A tyrosine on one of the target's helices was the landmark of this site. Around it lay aliphatic side chains, phenylalanines and glycines, with charged residues toward the edges. The target was a DUF6673 domain-containing protein from Clostridia, and the binder was a 93-residue minibinder. Every structure and effect on binding here came from prediction, so these are presumably reasonable guesses rather than measurements.

The target sequence was: MLIMGHEVQDLDFLDADVLEKVEAAGEKVVNECKKAGKAKKESEGVRIQCKAIAEFIDELFGKGTAEKLIKNGSNLFTCINVYGEVVSEIEKNKAEQNKKFDSIFDKYSIARIKRE

The starting binder was: MSKKEKEEFYDKAEEYFEELIEAIENGASEEEIEKLIEKLEKILSKRPYKYGIKAQVVILDSAFKRGMKIDKDILLEFIKSLLKQLREIRKNQ

Co-folded model of the target and the binder:
């Protein structure tokens, strides 16, 4: 799939193991970012949040992917924006895969009804 | 997870996003904005984490809790973008 002009590996969103991996990676981002709210230094909090986002991307799409997508990996809003683009593309591709599956099912169901 | 509960969730989440946008546009204090962000995080937590919007709201809340100053126009554009994402997910369910 294409994310921010970069080719990344496709994910099979009809596969339960893939869905669990995406869900777990997303939960990890939330938990790490909550820990960042307790950081003593602002720079430490920003680094924790940016690291959590980079690890989410690399876990799902392979080592080095976050480095390609994030131009300034120490800037919080740069990292959040990239995270939003990544998640948006994941949800779009998931929806497209589900729609293609449902379309195939409806086609075969209609054909069986007409034969009777 | 009934269809009625799903629609009530989206209705409330969109309402809270719009409340936050209006508050920012009307010059609400950082304290008021932070309270509205926390309210939004709580409503988004009622569903399994599936949309990534919650994580972005949590990141923002954590920054405010550290005392990070965020430009009002940047904040407003970001919140509007999240609401747009929520509406797109709702449309495609």

That tyrosine was Y83, and the binder's third helix rested against it through A55 and Q56. Farther along, the binder's V58 lay on target V30, C33 and K34, while its I59 reached C33, I53, L76 and I80. We will follow the variants in order, comparing each with the template, the best design up to that point.

## Variant 1: S62N

S62N, in the binder's third helix, came out far ahead in the prediction. The serine had hydrogen-bonded to the backbone of target C33. Asparagine kept that bond and added another to target Q49, so its longer amide probably helped by bridging two target helices. Contacts shifted elsewhere too: binder Y51 met target F56 and binder A55 met V30, while binder E41 lost its salt bridge to target K34. This became the template.

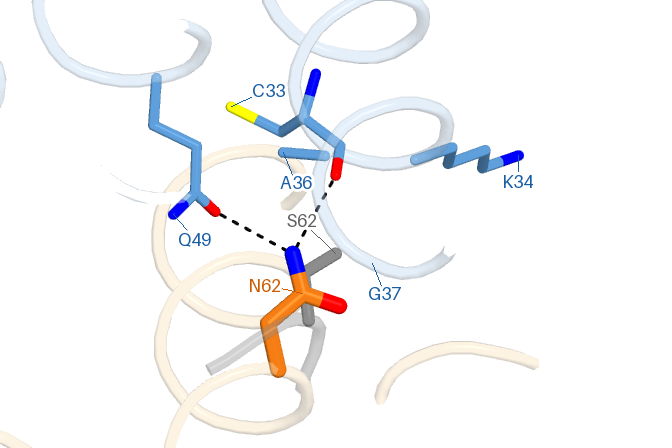
S62N near target C33 and Q49, with the old side chain in gray, the new one in orange and target residues in blue. Here and below, any dashes link polar atoms that lie close in one sampled model; only those that persist from model to model count as bonds in the text.

## Variant 2: R66W and S81R

Together, R66W and S81R were expected to enhance affinity. Near the end of helix 3, tryptophan gave up arginine's hydrogen bonds to the target backbone at A36 and A39 and lay against E42 and G45. Glycine leaves room on a helix surface, which may suit a flat ring. In helix 4, the serine had no lasting target contact, whereas arginine reached far enough to hydrogen-bond to target N81. Either change could have supplied the gain, and both were carried forward.

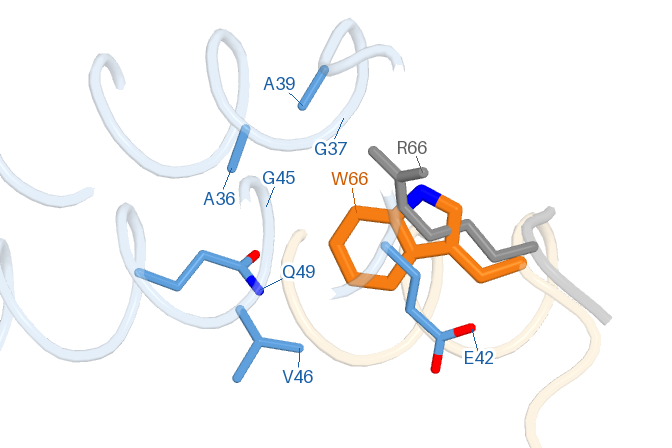
R66W with target A36, A39, E42 and G45.

## Variant 3: Y51R and I89E

The calculation strongly disfavored Y51R with I89E. The binder's loop tyrosine had covered target V22, G26 and F56, and arginine lay along G26, E27 and V30 instead. In helix 4, I89 had touched target E91, so the new glutamate put one negative charge beside another. Repulsion was a plausible cost, though it could not be separated from the loop change.

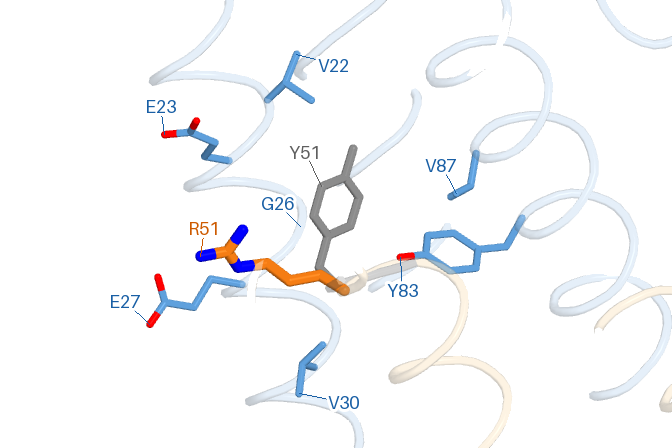
Y51R with target V22, G26, E27 and V30.

## Variant 4: K6E and I59L

With K6E and I59L, the binder was predicted to bind much more weakly. Position 6, in helix 1, had no persistent target contact either way. At the center of the interface, leucine kept isoleucine's contacts with target C33, Q49 and I80 but lost L76, and binder Q56 slipped off I80. These side chains differ only in where they branch, which suggested a pocket sensitive to shape, although an indirect effect of K6E remained possible.

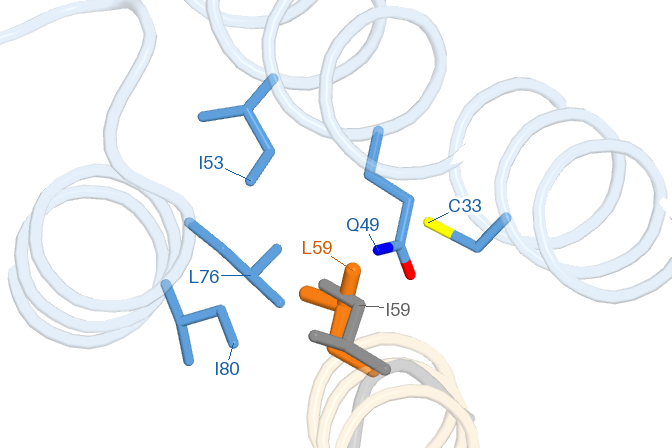
I59L among target C33, Q49, L76 and I80.

## Variant 5: A55K and R81L

A55K with R81L fell far behind in the prediction. The model could no longer place the binder with confidence, so there were no new contacts to read. The alanine had sat against target V30 and Y83, where a long, charged lysine would probably struggle to fit. Leucine, for its part, could not replace arginine's hydrogen bond to target N81.

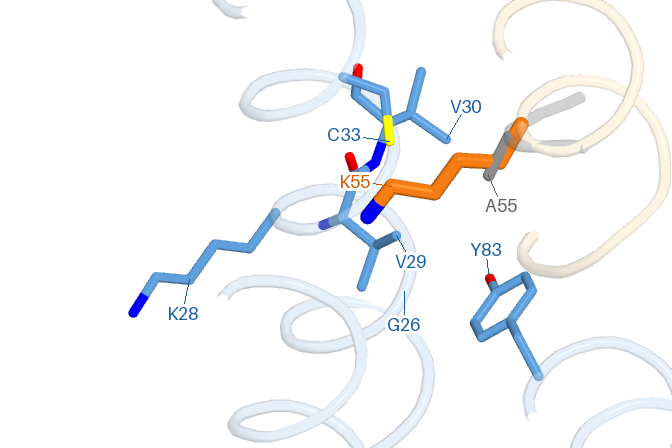
A55K, with the variant laid onto the earlier design's pose, near target V29, V30 and Y83.

## Variant 6: A55V and R81K

A55V and R81K were expected to reduce affinity sharply. Valine kept target V30 and Y83 and added V29, while lysine traded the hydrogen bond with target N81 for a salt bridge with E85. Those contacts looked reasonable and did not explain the drop. A branched side chain may have crowded position 55, or the N81 bond may have mattered.

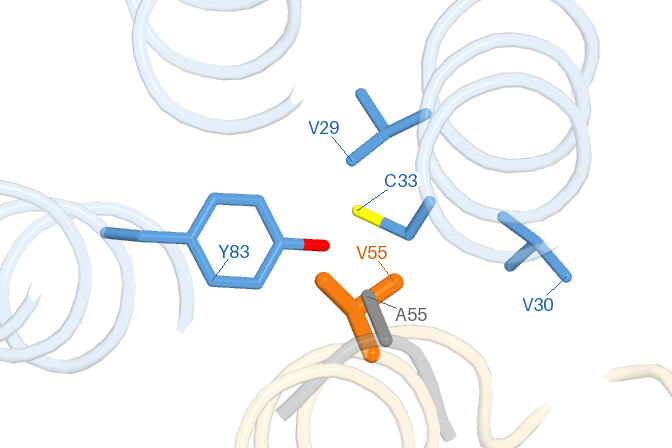
A55V against target V29, V30 and Y83.

## Variant 7: Y51D and A55P

Y51D with A55P was disfavored by the calculation. Aspartate left the tyrosine's patch on target V22, G26 and F56 and only grazed E91. Proline, like valine, added target V29 to alanine's contacts, but it lacks a backbone amide hydrogen and may have strained helix 3. This pair alone could not tell us which change was responsible.

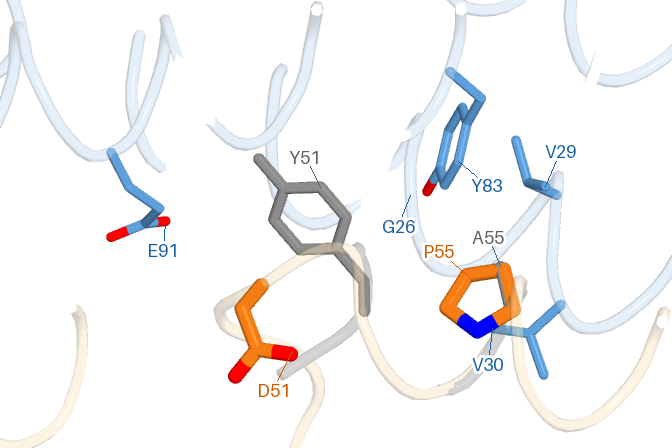
Y51D and A55P, with the old binder laid onto the new pose, near target V29, V30, Y83 and E91.

## Variant 8: P48E and Y51F

The prediction for P48E with Y51F was about level with the template. In this binder loop, the proline had only brushed target E27, and glutamate found no regular partner. Phenylalanine covered target V22, G26 and F56 just as tyrosine had, suggesting that the hydroxyl contributed little. The template stayed as it was.

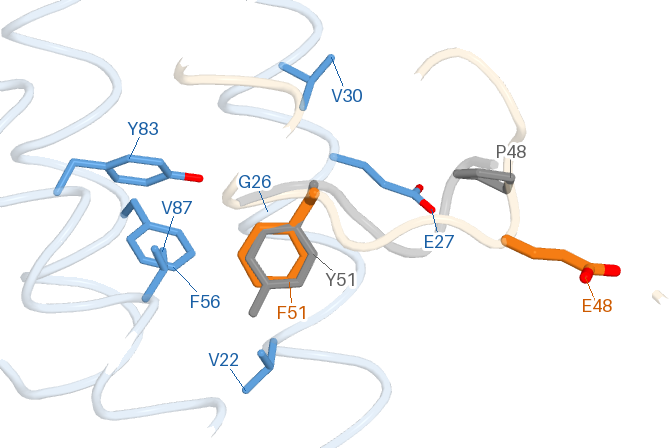
Y51F and P48E with target V22, G26, E27 and F56.

## Variant 9: V58I and F78E

A large loss of affinity was predicted for V58I with F78E. Isoleucine touched target C33 and K34, as valine had. In helix 4, however, the ring that had rested on target I80 became a carboxylate that hardly reached N81. Binder R81 also lost its hydrogen bond, and binder N92 left target A95. Removing hydrophobic cover from I80 seemed the likelier cause, though neither change was tried alone.

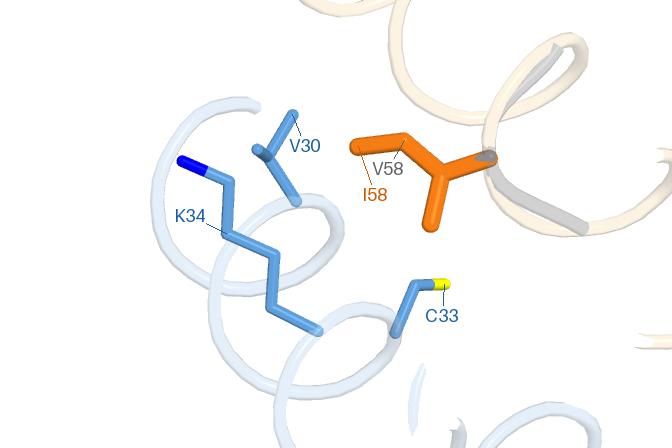
V58I beside target V30, C33 and K34.

## Variant 10: R81H and Q93R

R81H with Q93R came out behind in the prediction. The shorter histidine lost the hydrogen bond to target N81 and gained nothing in its place. Position 93, at the binder's tail, stayed free of the target with either side chain. That pointed toward arginine's reach at position 81 being useful, without proving it.

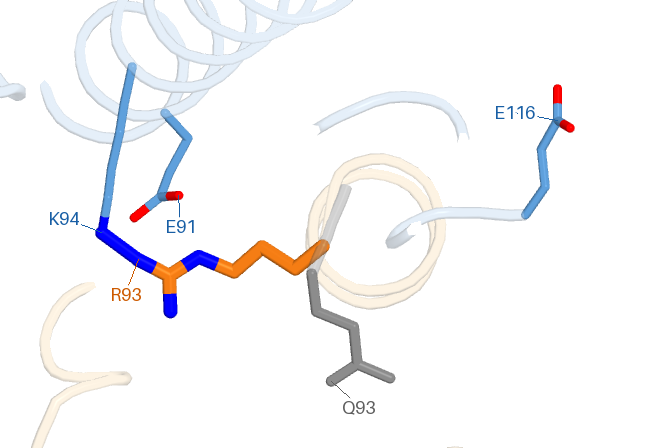
Q93R with target E91, K94 and E116.

## Variant 11: Y51D

On its own, Y51D left the predicted affinity essentially unchanged. The contacts with target V22, G26 and F56 disappeared, aspartate lay against E91, and binder W66 picked up target A36. The aromatic ring therefore seemed dispensable, and A55P became the stronger suspect in variant 7. The template kept its tyrosine.

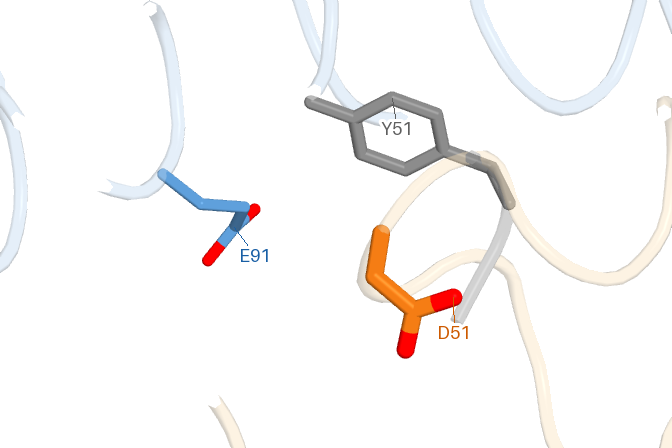
Y51D, with the old binder laid onto the new pose, beside target E91.

## Variant 12: K50W

The calculation neither favored nor disfavored K50W. Neither lysine nor tryptophan held a contact with the target from this loop position. A large hydrophobic ring presumably offered little without a surface to lie on, and the change was not kept.

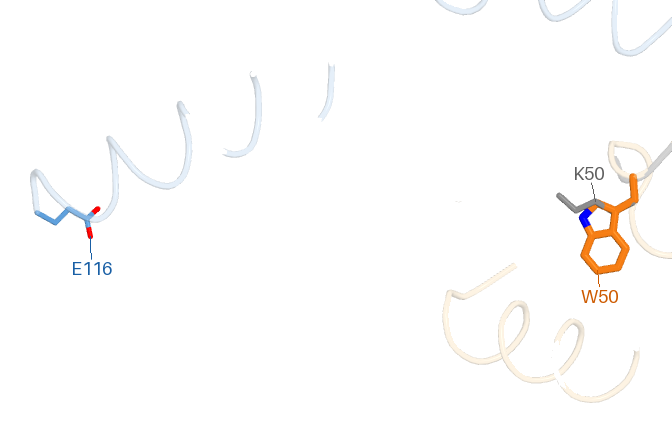
K50W with target E116.

## Variant 13: Q56V and N92H

Q56V with N92H was predicted to bind more weakly. Valine still touched target I80 and Y83, but histidine lost asparagine's contact with A95, near the end of binder helix 4. Binder A55 also came away from target V30, and I89 from E91, although binder F78 gained target F77 and N81. The binder may have settled differently, through either change.

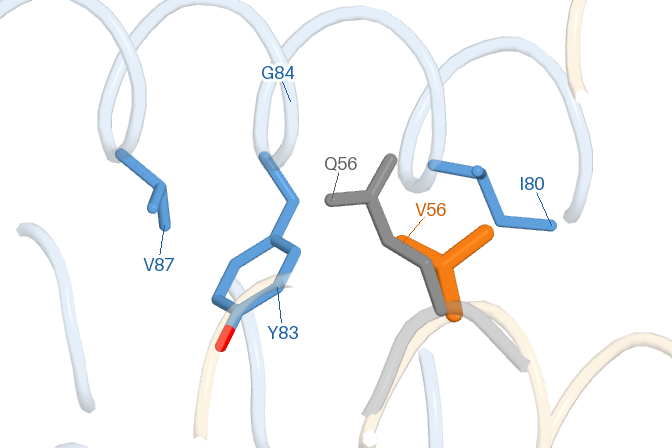
Q56V with target I80, Y83 and G84.

## Variant 14: Q56Y

The single change Q56Y was strongly disfavored by the calculation. Yet tyrosine kept glutamine's contacts with target I80 and Y83, added G84, and hydrogen-bonded to the backbone of I80 and G84. Binder R81 even gained a salt bridge with target E85. The visible loss was binder A55 leaving target V30, just as in the variant with Q56V. Perhaps glutamine let helix 3 seat itself in a way that neither replacement allowed. Extra contacts, in any case, did not guarantee a better prediction.

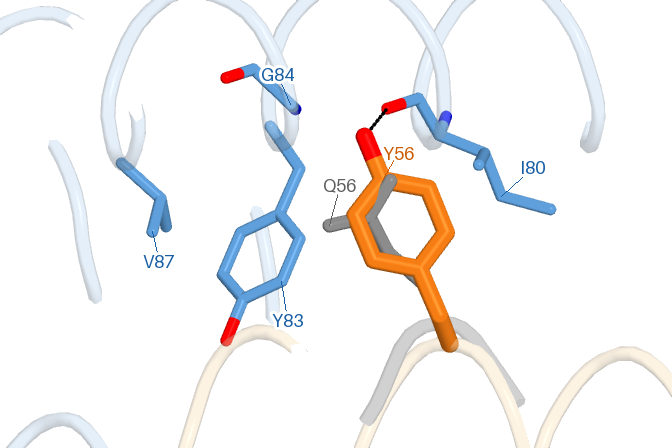
Q56Y with target I80, Y83 and G84.

## Variant 15: Y51D and I89A

Combining Y51D with I89A gave a design predicted to bind more tightly. Aspartate again left target V22, G26 and F56 for E91, while the short alanine withdrew from E91. Binder Y49 now lay on target G26 and E27 and made a backbone hydrogen bond to E27. Since Y51D alone had been neutral, the gain appeared to need I89A, by itself or in partnership. Trimming position 89 may have let the loop settle better. This became the template.

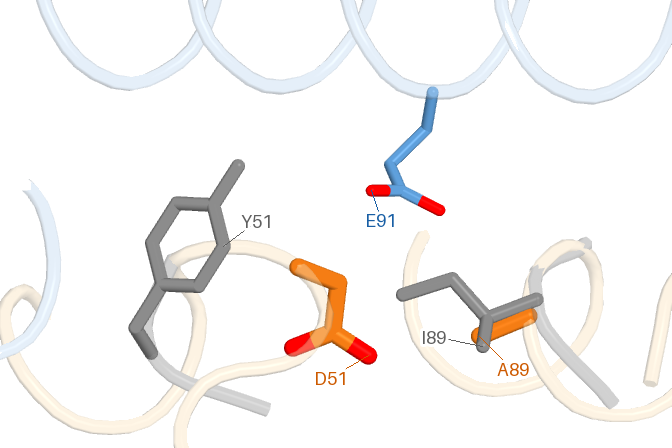
Y51D and I89A, with the old binder laid onto the new pose, near target E91.

## Variant 16: D51I and M68I

D51I with M68I was expected to reduce affinity greatly. At position 51, isoleucine only skimmed target V87 and E91. In the loop after helix 3, methionine had spanned target E42 and L76, but the shorter, branched isoleucine reached only E42. Target E27 also lost both its hydrogen bond with binder Y49 and its salt bridge with binder K54. Disturbance at either end of helix 3 could have accounted for the result.

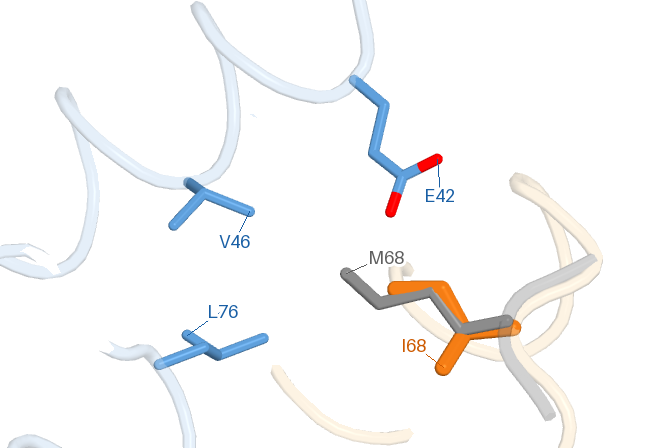
M68I with target E42, V46 and L76.

## The resulting design

The best design overall was variant 15, carrying Y51D, S62N, R66W, S81R and I89A. It came out far ahead of the start in the prediction, with a confidently modelled interface.

Its sequence was: MSKKEKEEFYDKAEEYFEELIEAIENGASEEEIEKLIEKLEKILSKRPYKDGIKAQVVILDNAFKWGMKIDKDILLEFIKRLLKQLREARKNQ

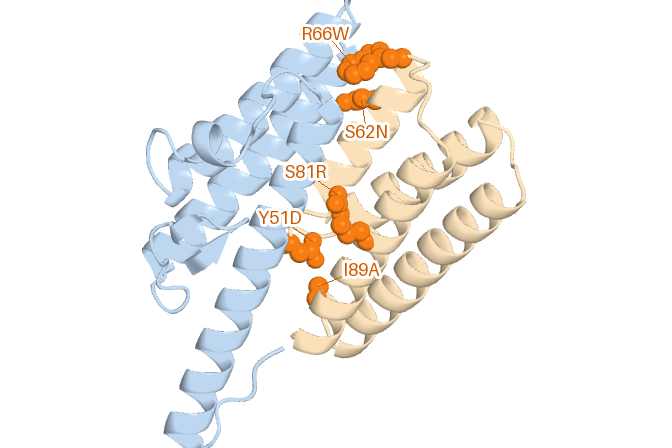
The final complex, with the target in pale blue, the binder in pale orange and side chains that differ from the start as orange spheres.

So what did this target want? The predictions favored a closely fitted third helix, with a small A55 against target V30 and Y83, Q56 on I80 and Y83, V58 on C33 and K34, and I59 among C33, Q49, L76 and I80. The clearest gain came from an amide at binder position 62, bridging the target's C33 backbone and Q49.

Around that core, the favored design used hydrophobic side chains: W66 over target E42 and G45, M68 reaching L76, I70 on F77 and F78 on I80. Its long R81 hydrogen-bonded to target N81, its Y49 and K54 engaged target E27, and its D51 was paired with a small residue at 89.

The calculation argued most directly against tyrosine at binder position 56. With less certainty, because the changes came in pairs, it disfavored anything larger than alanine at 55, replacing R81, losing contact with target L76 from 59 or 68, and glutamate at 78 or 89.